Client: The target is GTP cyclohydrolase from Bacteroidota, possibly just one domain: MAFIFPKTLEECFKQIDGFWHDSIKVKVKQWTEDEFSGKAHHGFGMWLRNNWQLWGGSRLSKYFNNLGIFHPDDMSGIILDSYHRYLTGKEIKLEEQINFYQEYWRNANEQNKKK

The starting nanobody, numbered sequentially along its chain, is: QVQLVETGGGSVQAGDSLTLSCAASERISSIIALGWYRQVPGKEREPVAALAIRTDYRNYADSVEGRFTISRDNAKNTMYLRMSSLKPEDTAVYYCAALVFNEDILGYQYWGQGTQVTVSS

In silico complex, binder last:
Amino acid sequence: MAFIFPKTLEECFKQIDGFWHDSIKVKVKQWTEDEFSGKAHHGFGMWLRNNWQLWGGSRLSKYFNNLGIFHPDDMSGIILDSYHRYLTGKEIKLEEQINFYQEYWRNANEQNKKK
Amino acid sequence: QVQLVETGGGSVQAGDSLTLSCAASERISSIIALGWYRQVPGKEREPVAALAIRTDYRNYADSVEGRFTISRDNAKNTMYLRMSSLKPEDTAVYYCAALVFNEDILGYQYWGQGTQVTVSS
């Protein structure tokens, strides 16, 4: 059976679970969330951004746009952090993650206006 | 280091079939995911199909669902994209890609050089 590219955060978890052997998941569980997402950003995270069209035009990018997230790096960051929480049995706390990135960009935009 | 070489591109008529091949320099059974992307000049490269090696799960873009099939032959270190019912909007440069596990960055994606597919009305 063929699957469509993921459209929601939960669908992302199911597909990432399909990619990695259990031995890799055991290693990933031993890292902190920041270590995992930091390691993944330029490799596996880049693959996510490319394969799932996080720059725009996909249902997944629209899912994040509707949540107030517009930068593909932020989208993949949420996916990676949330996947690590899912894998280690922690609460996803998606609203807190969204608020973090929205505050980051609000502050960055204010600094650019002062220049 | 993985090298990927696409073959099988060409010019065809709308409604025709065409199969692309991608030969890999390493065993594809050691790769996390295989994929096909395409690019029309002036637009971003877009994903067409992907195959997860561990589970044999296959994903397709909405625009090609039911018309394209990704597959692999581990003995030949080759993946394929069988394209049927081709349309003029399928005209693009097609790239194969491989995601290889790397403990430092959890994955690195390698690209082929691309092969042109042109579909005339």

Consultant: All structures and binding outcomes here come from computation, not measurement.

Client: Would Tyr57Arg make the binder better?

Consultant: Probably not; predicted binding looks unchanged, so the baseline stays. Either side chain at this CDR2 position lies against the target's Phe3, suggesting that the contact needs no aromatic ring.

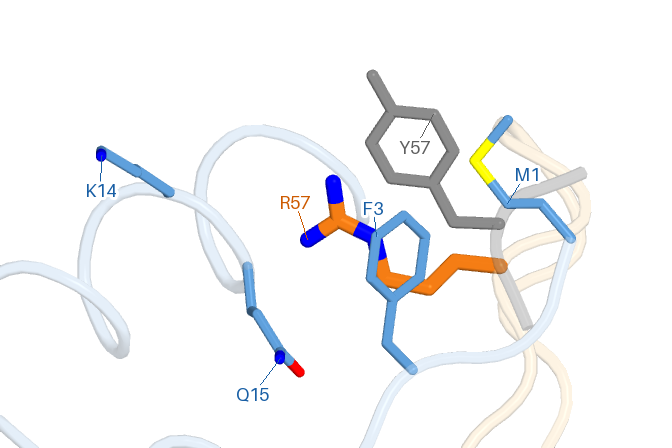
Tyr57Arg near the target's Phe3 and Gln15, with the old side chain gray, the new one orange and target residues blue. In every panel, a dashed line is a polar contact in that particular model; a bond that most other predictions lack is treated as absent in the text.

Client: Does Leu99Ile hurt or help?

Consultant: It hurts predicted binding. Leu99 in CDR3 rests against the target's Phe44 and Trp47, whereas the mutant has no reliable placement. Isoleucine branches nearer the backbone, which may fit these rings poorly.

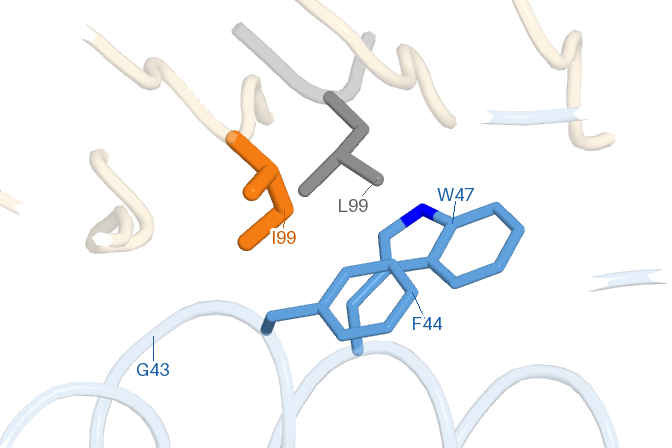
Leu99Ile with the target's Gly43, Phe44 and Trp47.

Client: Would you keep Arg58Pro or drop it?

Consultant: Either way; predicted binding doesn't shift, so Arg58 stays. This CDR2 residue's backbone hydrogen bond to the target's Phe3 disappears, and proline only grazes Ala2. A new backbone bond from binder Tyr60 to target Phe5 may compensate.

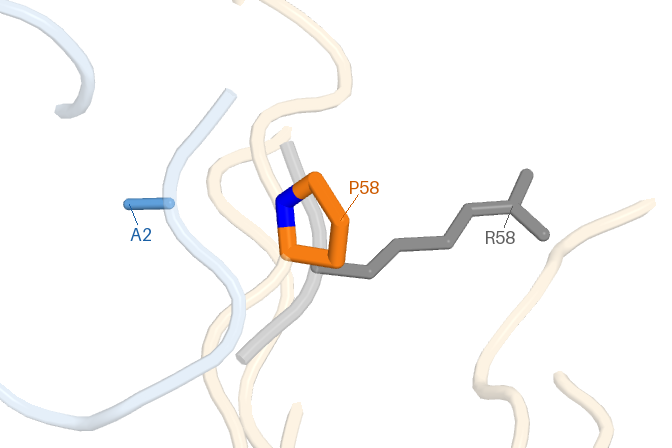
Arg58Pro beside the target's Ala2.

Client: Does Tyr57Lys + Leu99Phe + Glu103Asp compromise binding?

Consultant: Yes, in the prediction. Lys57 loses steady contact with the target's Phe3, though Phe99 still meets Phe44 and Trp47, and Asp103 retains the salt bridge to Lys27. Nearby, binder Ile105 loses its backbone bond to target Phe44, and binder Leu106 leaves target Trp20. No single mutation can be blamed.

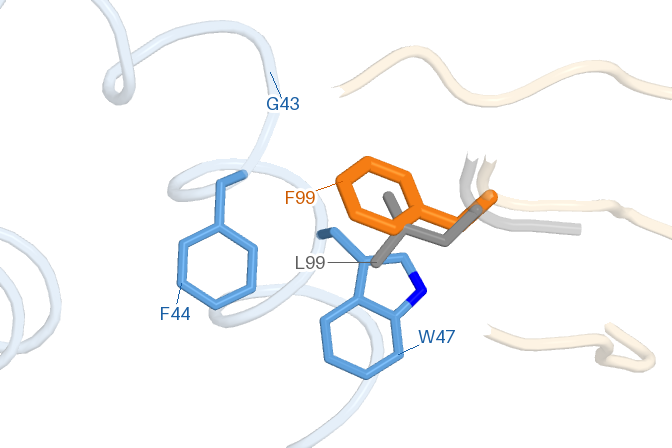
Leu99Phe with the target's Gly43, Phe44 and Trp47.

Client: Would Ile32Tyr + Tyr57Phe + Leu99Gln improve the binder?

Consultant: Probably not; it looks far worse, with no dependable docked structure. Ile32 in CDR1 normally contacts the target's Phe19 and Trp20. Extra bulk there, or polarity at binder position 99, could disturb the hydrophobic packing, but the three effects are inseparable.

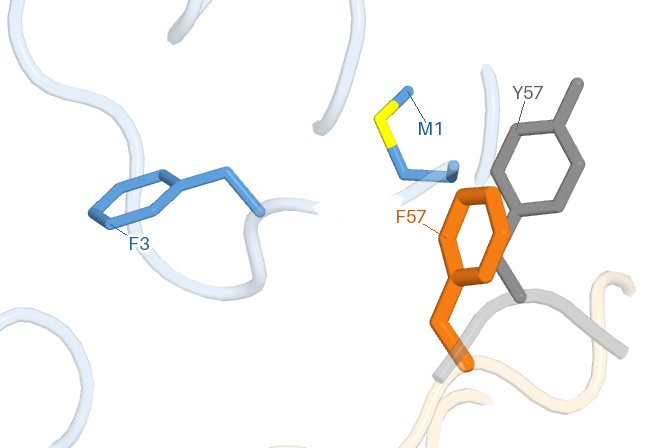
Tyr57Phe near the target's Met1 and Phe3.

Client: Is Gly107Leu a help or a hindrance?

Consultant: A large hindrance to predicted binding. Gly107 in CDR3 sits close enough to share a backbone hydrogen bond with the target's Phe44. The mutant cannot be placed reliably, plausibly because leucine has no room.

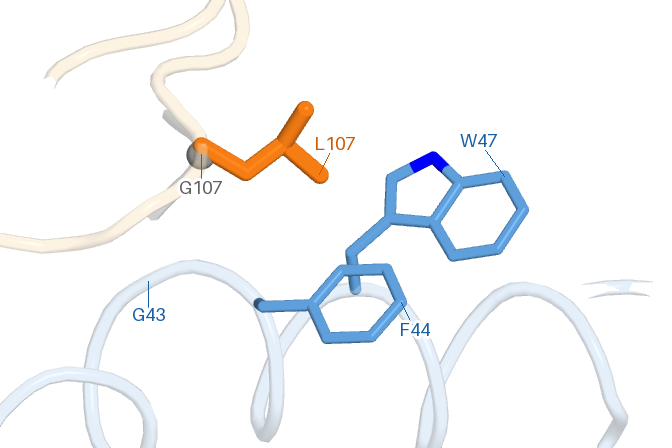
Gly107Leu with the target's Gly43, Phe44 and Trp47.

Client: Should we keep Gln109Ile or drop it?

Consultant: Drop it; predicted binding suffers. Gln109 in CDR3 only brushes the target's Trp47, yet the mutant's position becomes uncertain. So faint a contact doesn't explain the loss.

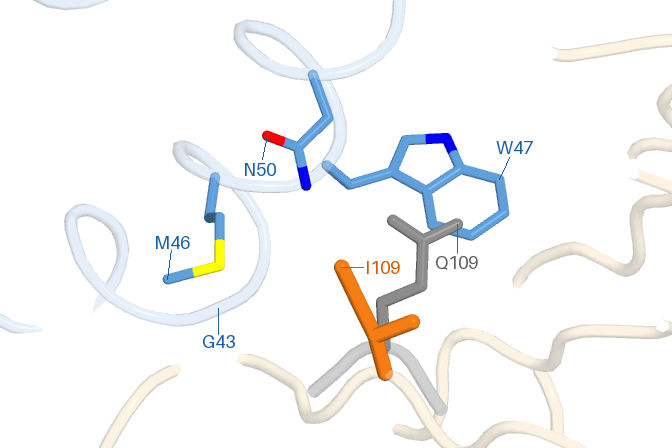
Gln109Ile near the target's Met46, Trp47 and Asn50.

Client: Does Phe101Tyr weaken binding relative to the baseline?

Consultant: No, it's a predicted improvement and becomes the baseline. This CDR3 ring still rests on the target's Ile24, now carrying a hydroxyl that may suit nearby Lys27. Elsewhere, binder Ala33 gains packing against target Phe19 and Trp47, and framework Tyr37 bonds to the backbone of target Asn51.

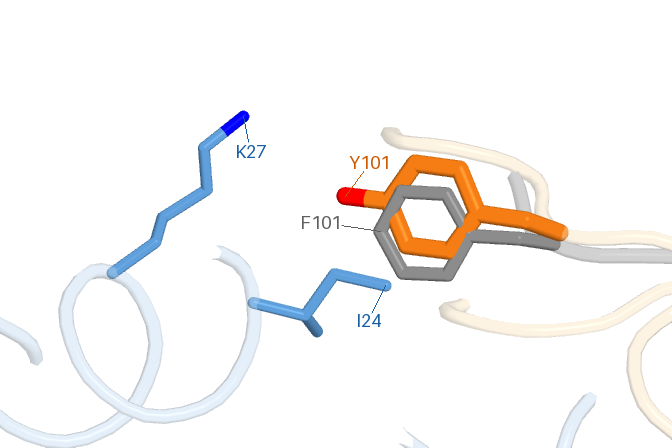
Phe101Tyr with the target's Ile24 and Lys27.

Client: Would Ala52Pro + Arg54Gln + Gly107Tyr make it better?

Consultant: Probably not; predicted binding is far worse, with no trustworthy pose. In the baseline's CDR2, Ala52 contacts the target's Phe19, while Arg54 hydrogen-bonds to the backbone of Asp17 and Trp20. Those contacts may suffer, or Tyr107 may crowd the interface, as leucine seemed to.

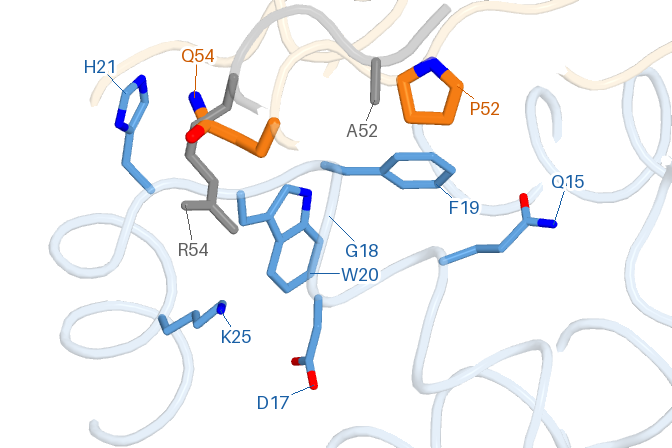
Arg54Gln and Ala52Pro near the target's Asp17, Phe19, Trp20 and His21.

Client: Say whether Leu106Ile hurts or helps.

Consultant: It hurts predicted binding badly. Leu106 in CDR3 nestles among the target's Trp20, Trp31, Phe36 and Ala40. Isoleucine gains backbone bonds to Lys39 and Phe44 but misses Phe36, and binder Tyr37 loses contacts with target Asn50 and Asn51. Leucine's shape seems to suit this pocket better.

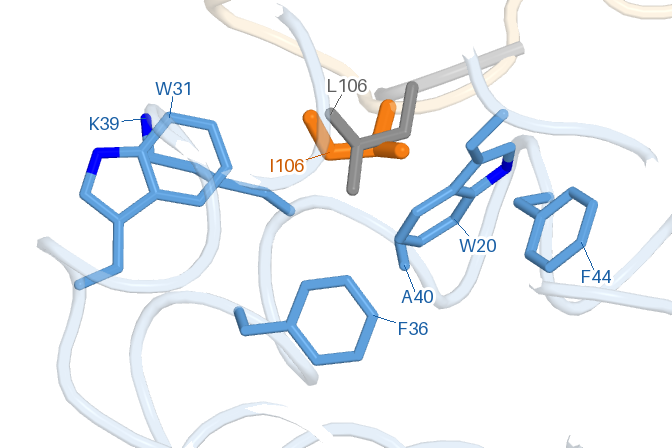
Leu106Ile among the target's Trp20, Trp31, Phe36 and Lys39.

Client: Is Thr55Val one to keep or drop?

Consultant: Keep it; predicted binding improves, making this the baseline. Both side chains at this CDR2 position lie against the target's Gly18. Swapping a hydroxyl for a methyl may suit that close, nonpolar contact, even though binder Ile32 eases away from target Phe19.

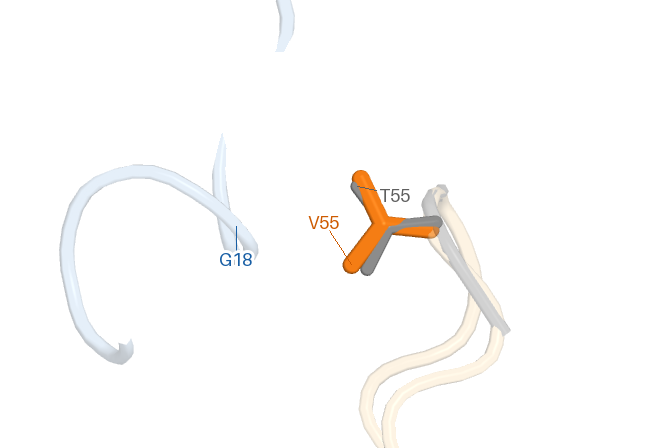
Thr55Val against the target's Gly18.

Client: Does Ile32Asn compromise binding?

Consultant: Yes, severely, by prediction. Ile32 now just skims the target's Phe19 and Trp20; asparagine contacts both and bonds to Phe19's backbone. However, framework Tyr37 loses packing against target Asn51, and framework Pro47 against target Phe5. Burying an amide beside aromatic rings may cost more than the bond returns.

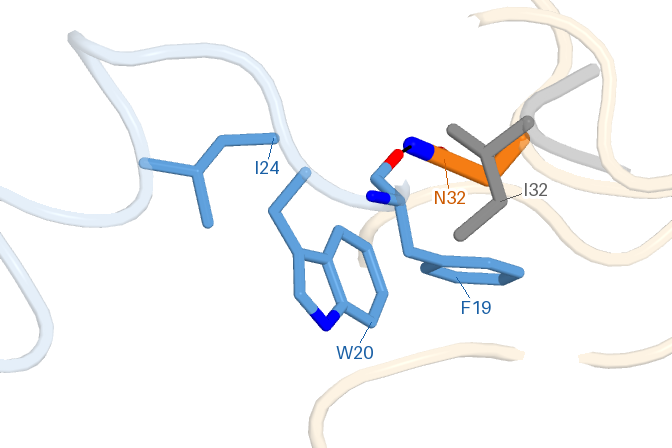
Ile32Asn with the target's Phe19, Trp20 and Ile24.

Client: Would Tyr57Arg + Ile105Asn + Gly107Ala improve things?

Consultant: Probably, yes; the computed gain makes it the baseline. Arg57 keeps contact with the target's Phe3 and adds packing and a backbone hydrogen bond at Gln15. In CDR3, Asn105 gives up isoleucine's contacts with target Gly43 and Phe44, merely skirting Lys39 and Ala40, while Ala107 lightly meets Trp20, Gly43 and Phe44. Tyr57Arg alone was neutral earlier, so credit belongs to the combination.

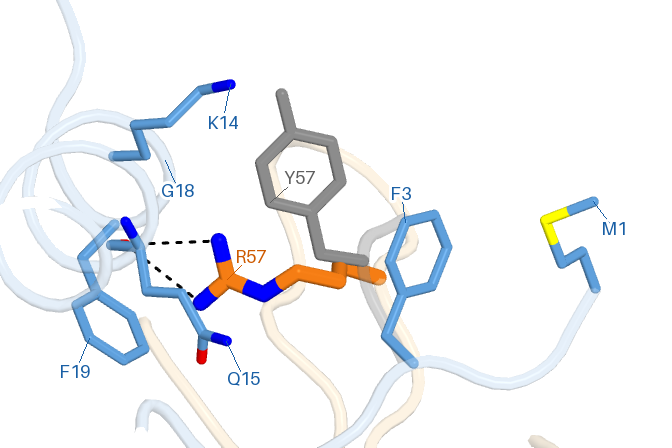
Tyr57Arg with the target's Phe3, Lys14 and Gln15.

Client: Does Arg58Pro + Asn105Gln + Leu106Ile help or hurt?

Consultant: Neither, in the prediction, so the baseline stands. Pro58 trades its backbone bond to the target's Phe3 for packing, Gln105 bonds to Phe44's backbone, and Ile106 reaches more of the pocket, including Phe36. Binder Ala33, though, loses target Phe19 and Trp47. Isoleucine's earlier penalty apparently depends on its surroundings.

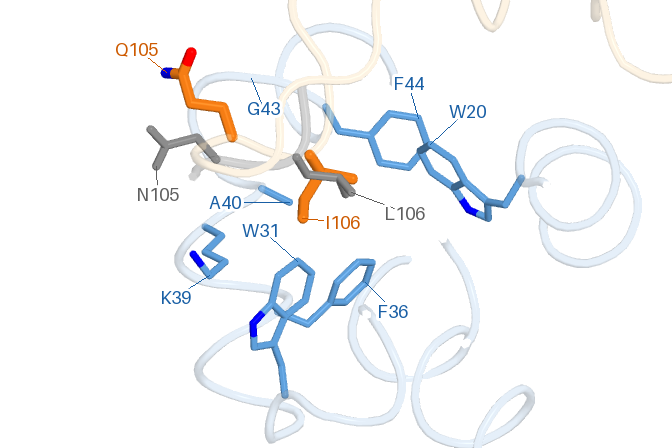
Leu106Ile and Asn105Gln near the target's Trp20, Phe36, Gly43 and Phe44.

Client: Would you keep Arg57Lys + Arg58Ser + Asn59Thr?

Consultant: Drop it; predicted binding falls sharply. Ser58 preserves the backbone bond to the target's Phe3, but Lys57 loses Gln15, and Thr59 lacks asparagine's hydrogen bond to Ile4's backbone. These CDR2 losses may matter, though neither is isolated.

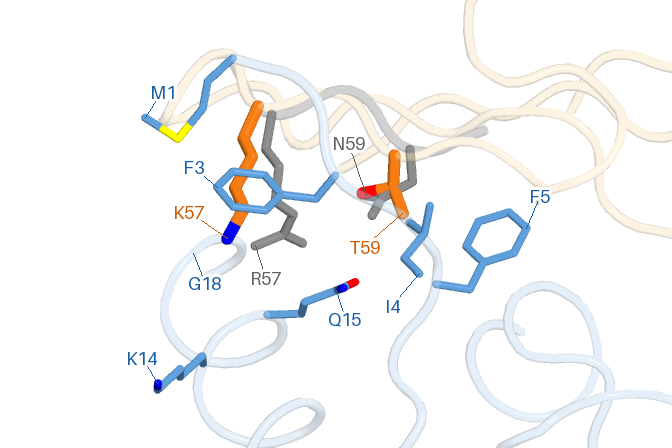
Asn59Thr and Arg57Lys near the target's Phe3, Ile4, Phe5 and Gln15.

Client: Does Arg58Pro alone compromise this baseline?

Consultant: No, it's predicted to match it, and Arg58 stays. Proline cannot donate a backbone hydrogen bond and instead leans on the target's Phe3. Binder Arg57 and Asn59 lose their packing there, while Arg57 gains a bond to target Gln15, perhaps balancing the losses.

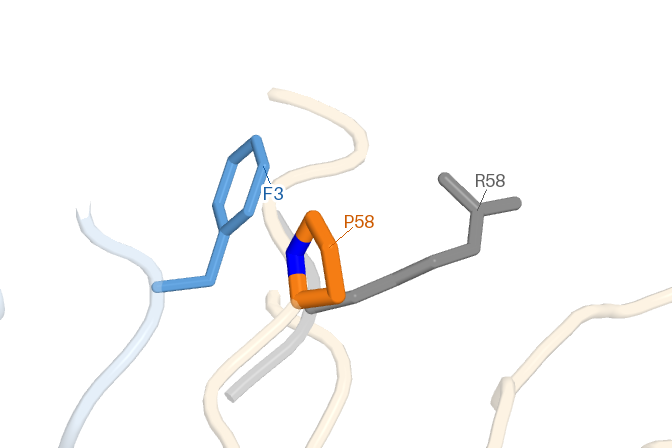
Arg58Pro beside the target's Phe3.

Client: Would Asn105Gln alone make the binder better?

Consultant: Probably not; it looks worse. Asparagine hardly contacts the target, whereas glutamine forms a backbone bond with its Phe44. Yet binder Ile32 and Ala33 both lose target Phe19, and Ala33 also loses Trp47. A local gain may come at the expense of CDR1's seating.

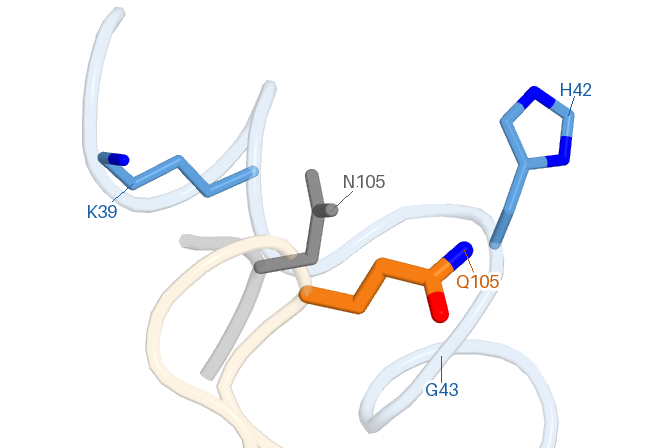
Asn105Gln near the target's Lys39, His42 and Gly43.

Client: Does Ile32Val hurt or help?

Consultant: Neither; predicted binding holds, and Ile32 stays. Valine preserves the packing against the target's Phe19 and Trp20, so a slightly smaller hydrophobic side chain seems sufficient.

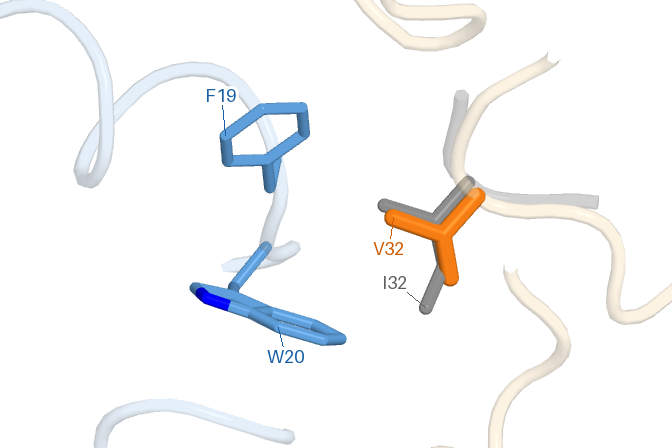
Ile32Val with the target's Phe19 and Trp20.

Client: Which design is best overall?

Consultant: The one carrying Thr55Val + Tyr57Arg + Phe101Tyr + Ile105Asn + Gly107Ala. Its predicted binding is far better than the starting nanobody's, and its interface is modelled confidently: QVQLVETGGGSVQAGDSLTLSCAASERISSIIALGWYRQVPGKEREPVAALAIRVDRRNYADSVEGRFTISRDNAKNTMYLRMSSLKPEDTAVYYCAALVYNEDNLAYQYWGQGTQVTVSS

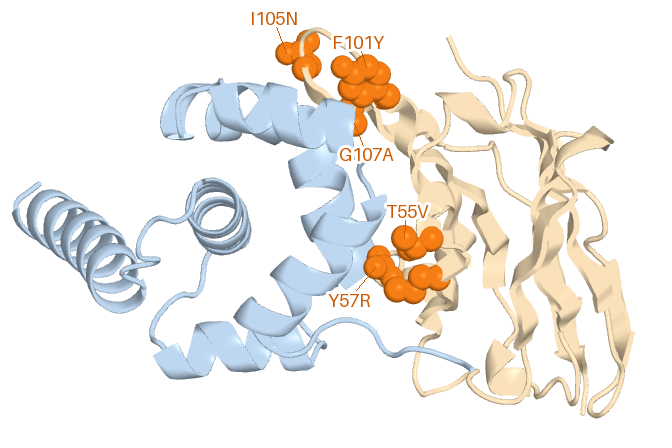
The final complex, with the target pale blue, the binder pale orange and side chains differing from the start as orange spheres.

Client: What does this target want from a binder?

Consultant: The predictions favor well-fitted hydrophobic side chains against its aromatic rings: isoleucine or valine at binder position 32 for target Phe19 and Trp20, Leu99 for Phe44 and Trp47, and Leu106 for Trp20, Phe36 and Phe44. They also favor binder Val55 against target Gly18, and Tyr101, which in the final model covers target Ile24 and hydrogen-bonds to Lys27.

Polar contacts surround that core. Binder Arg54, Arg57 and Asn59 bond to the target's backbone, framework Tyr37 bonds to its Asn51, and binder Glu103 and Asp62 form salt bridges with its Lys27 and Arg59. On the binder, position 58 tolerates proline, Asn105 fares better than glutamine alone, and Gln109 better than isoleucine.

The predictions disfavor bulk beyond alanine at binder position 107, asparagine at 32, and isoleucine at 99 or, as a lone mutation, at 106. They also caution against gaining a local hydrogen bond while losing packing elsewhere.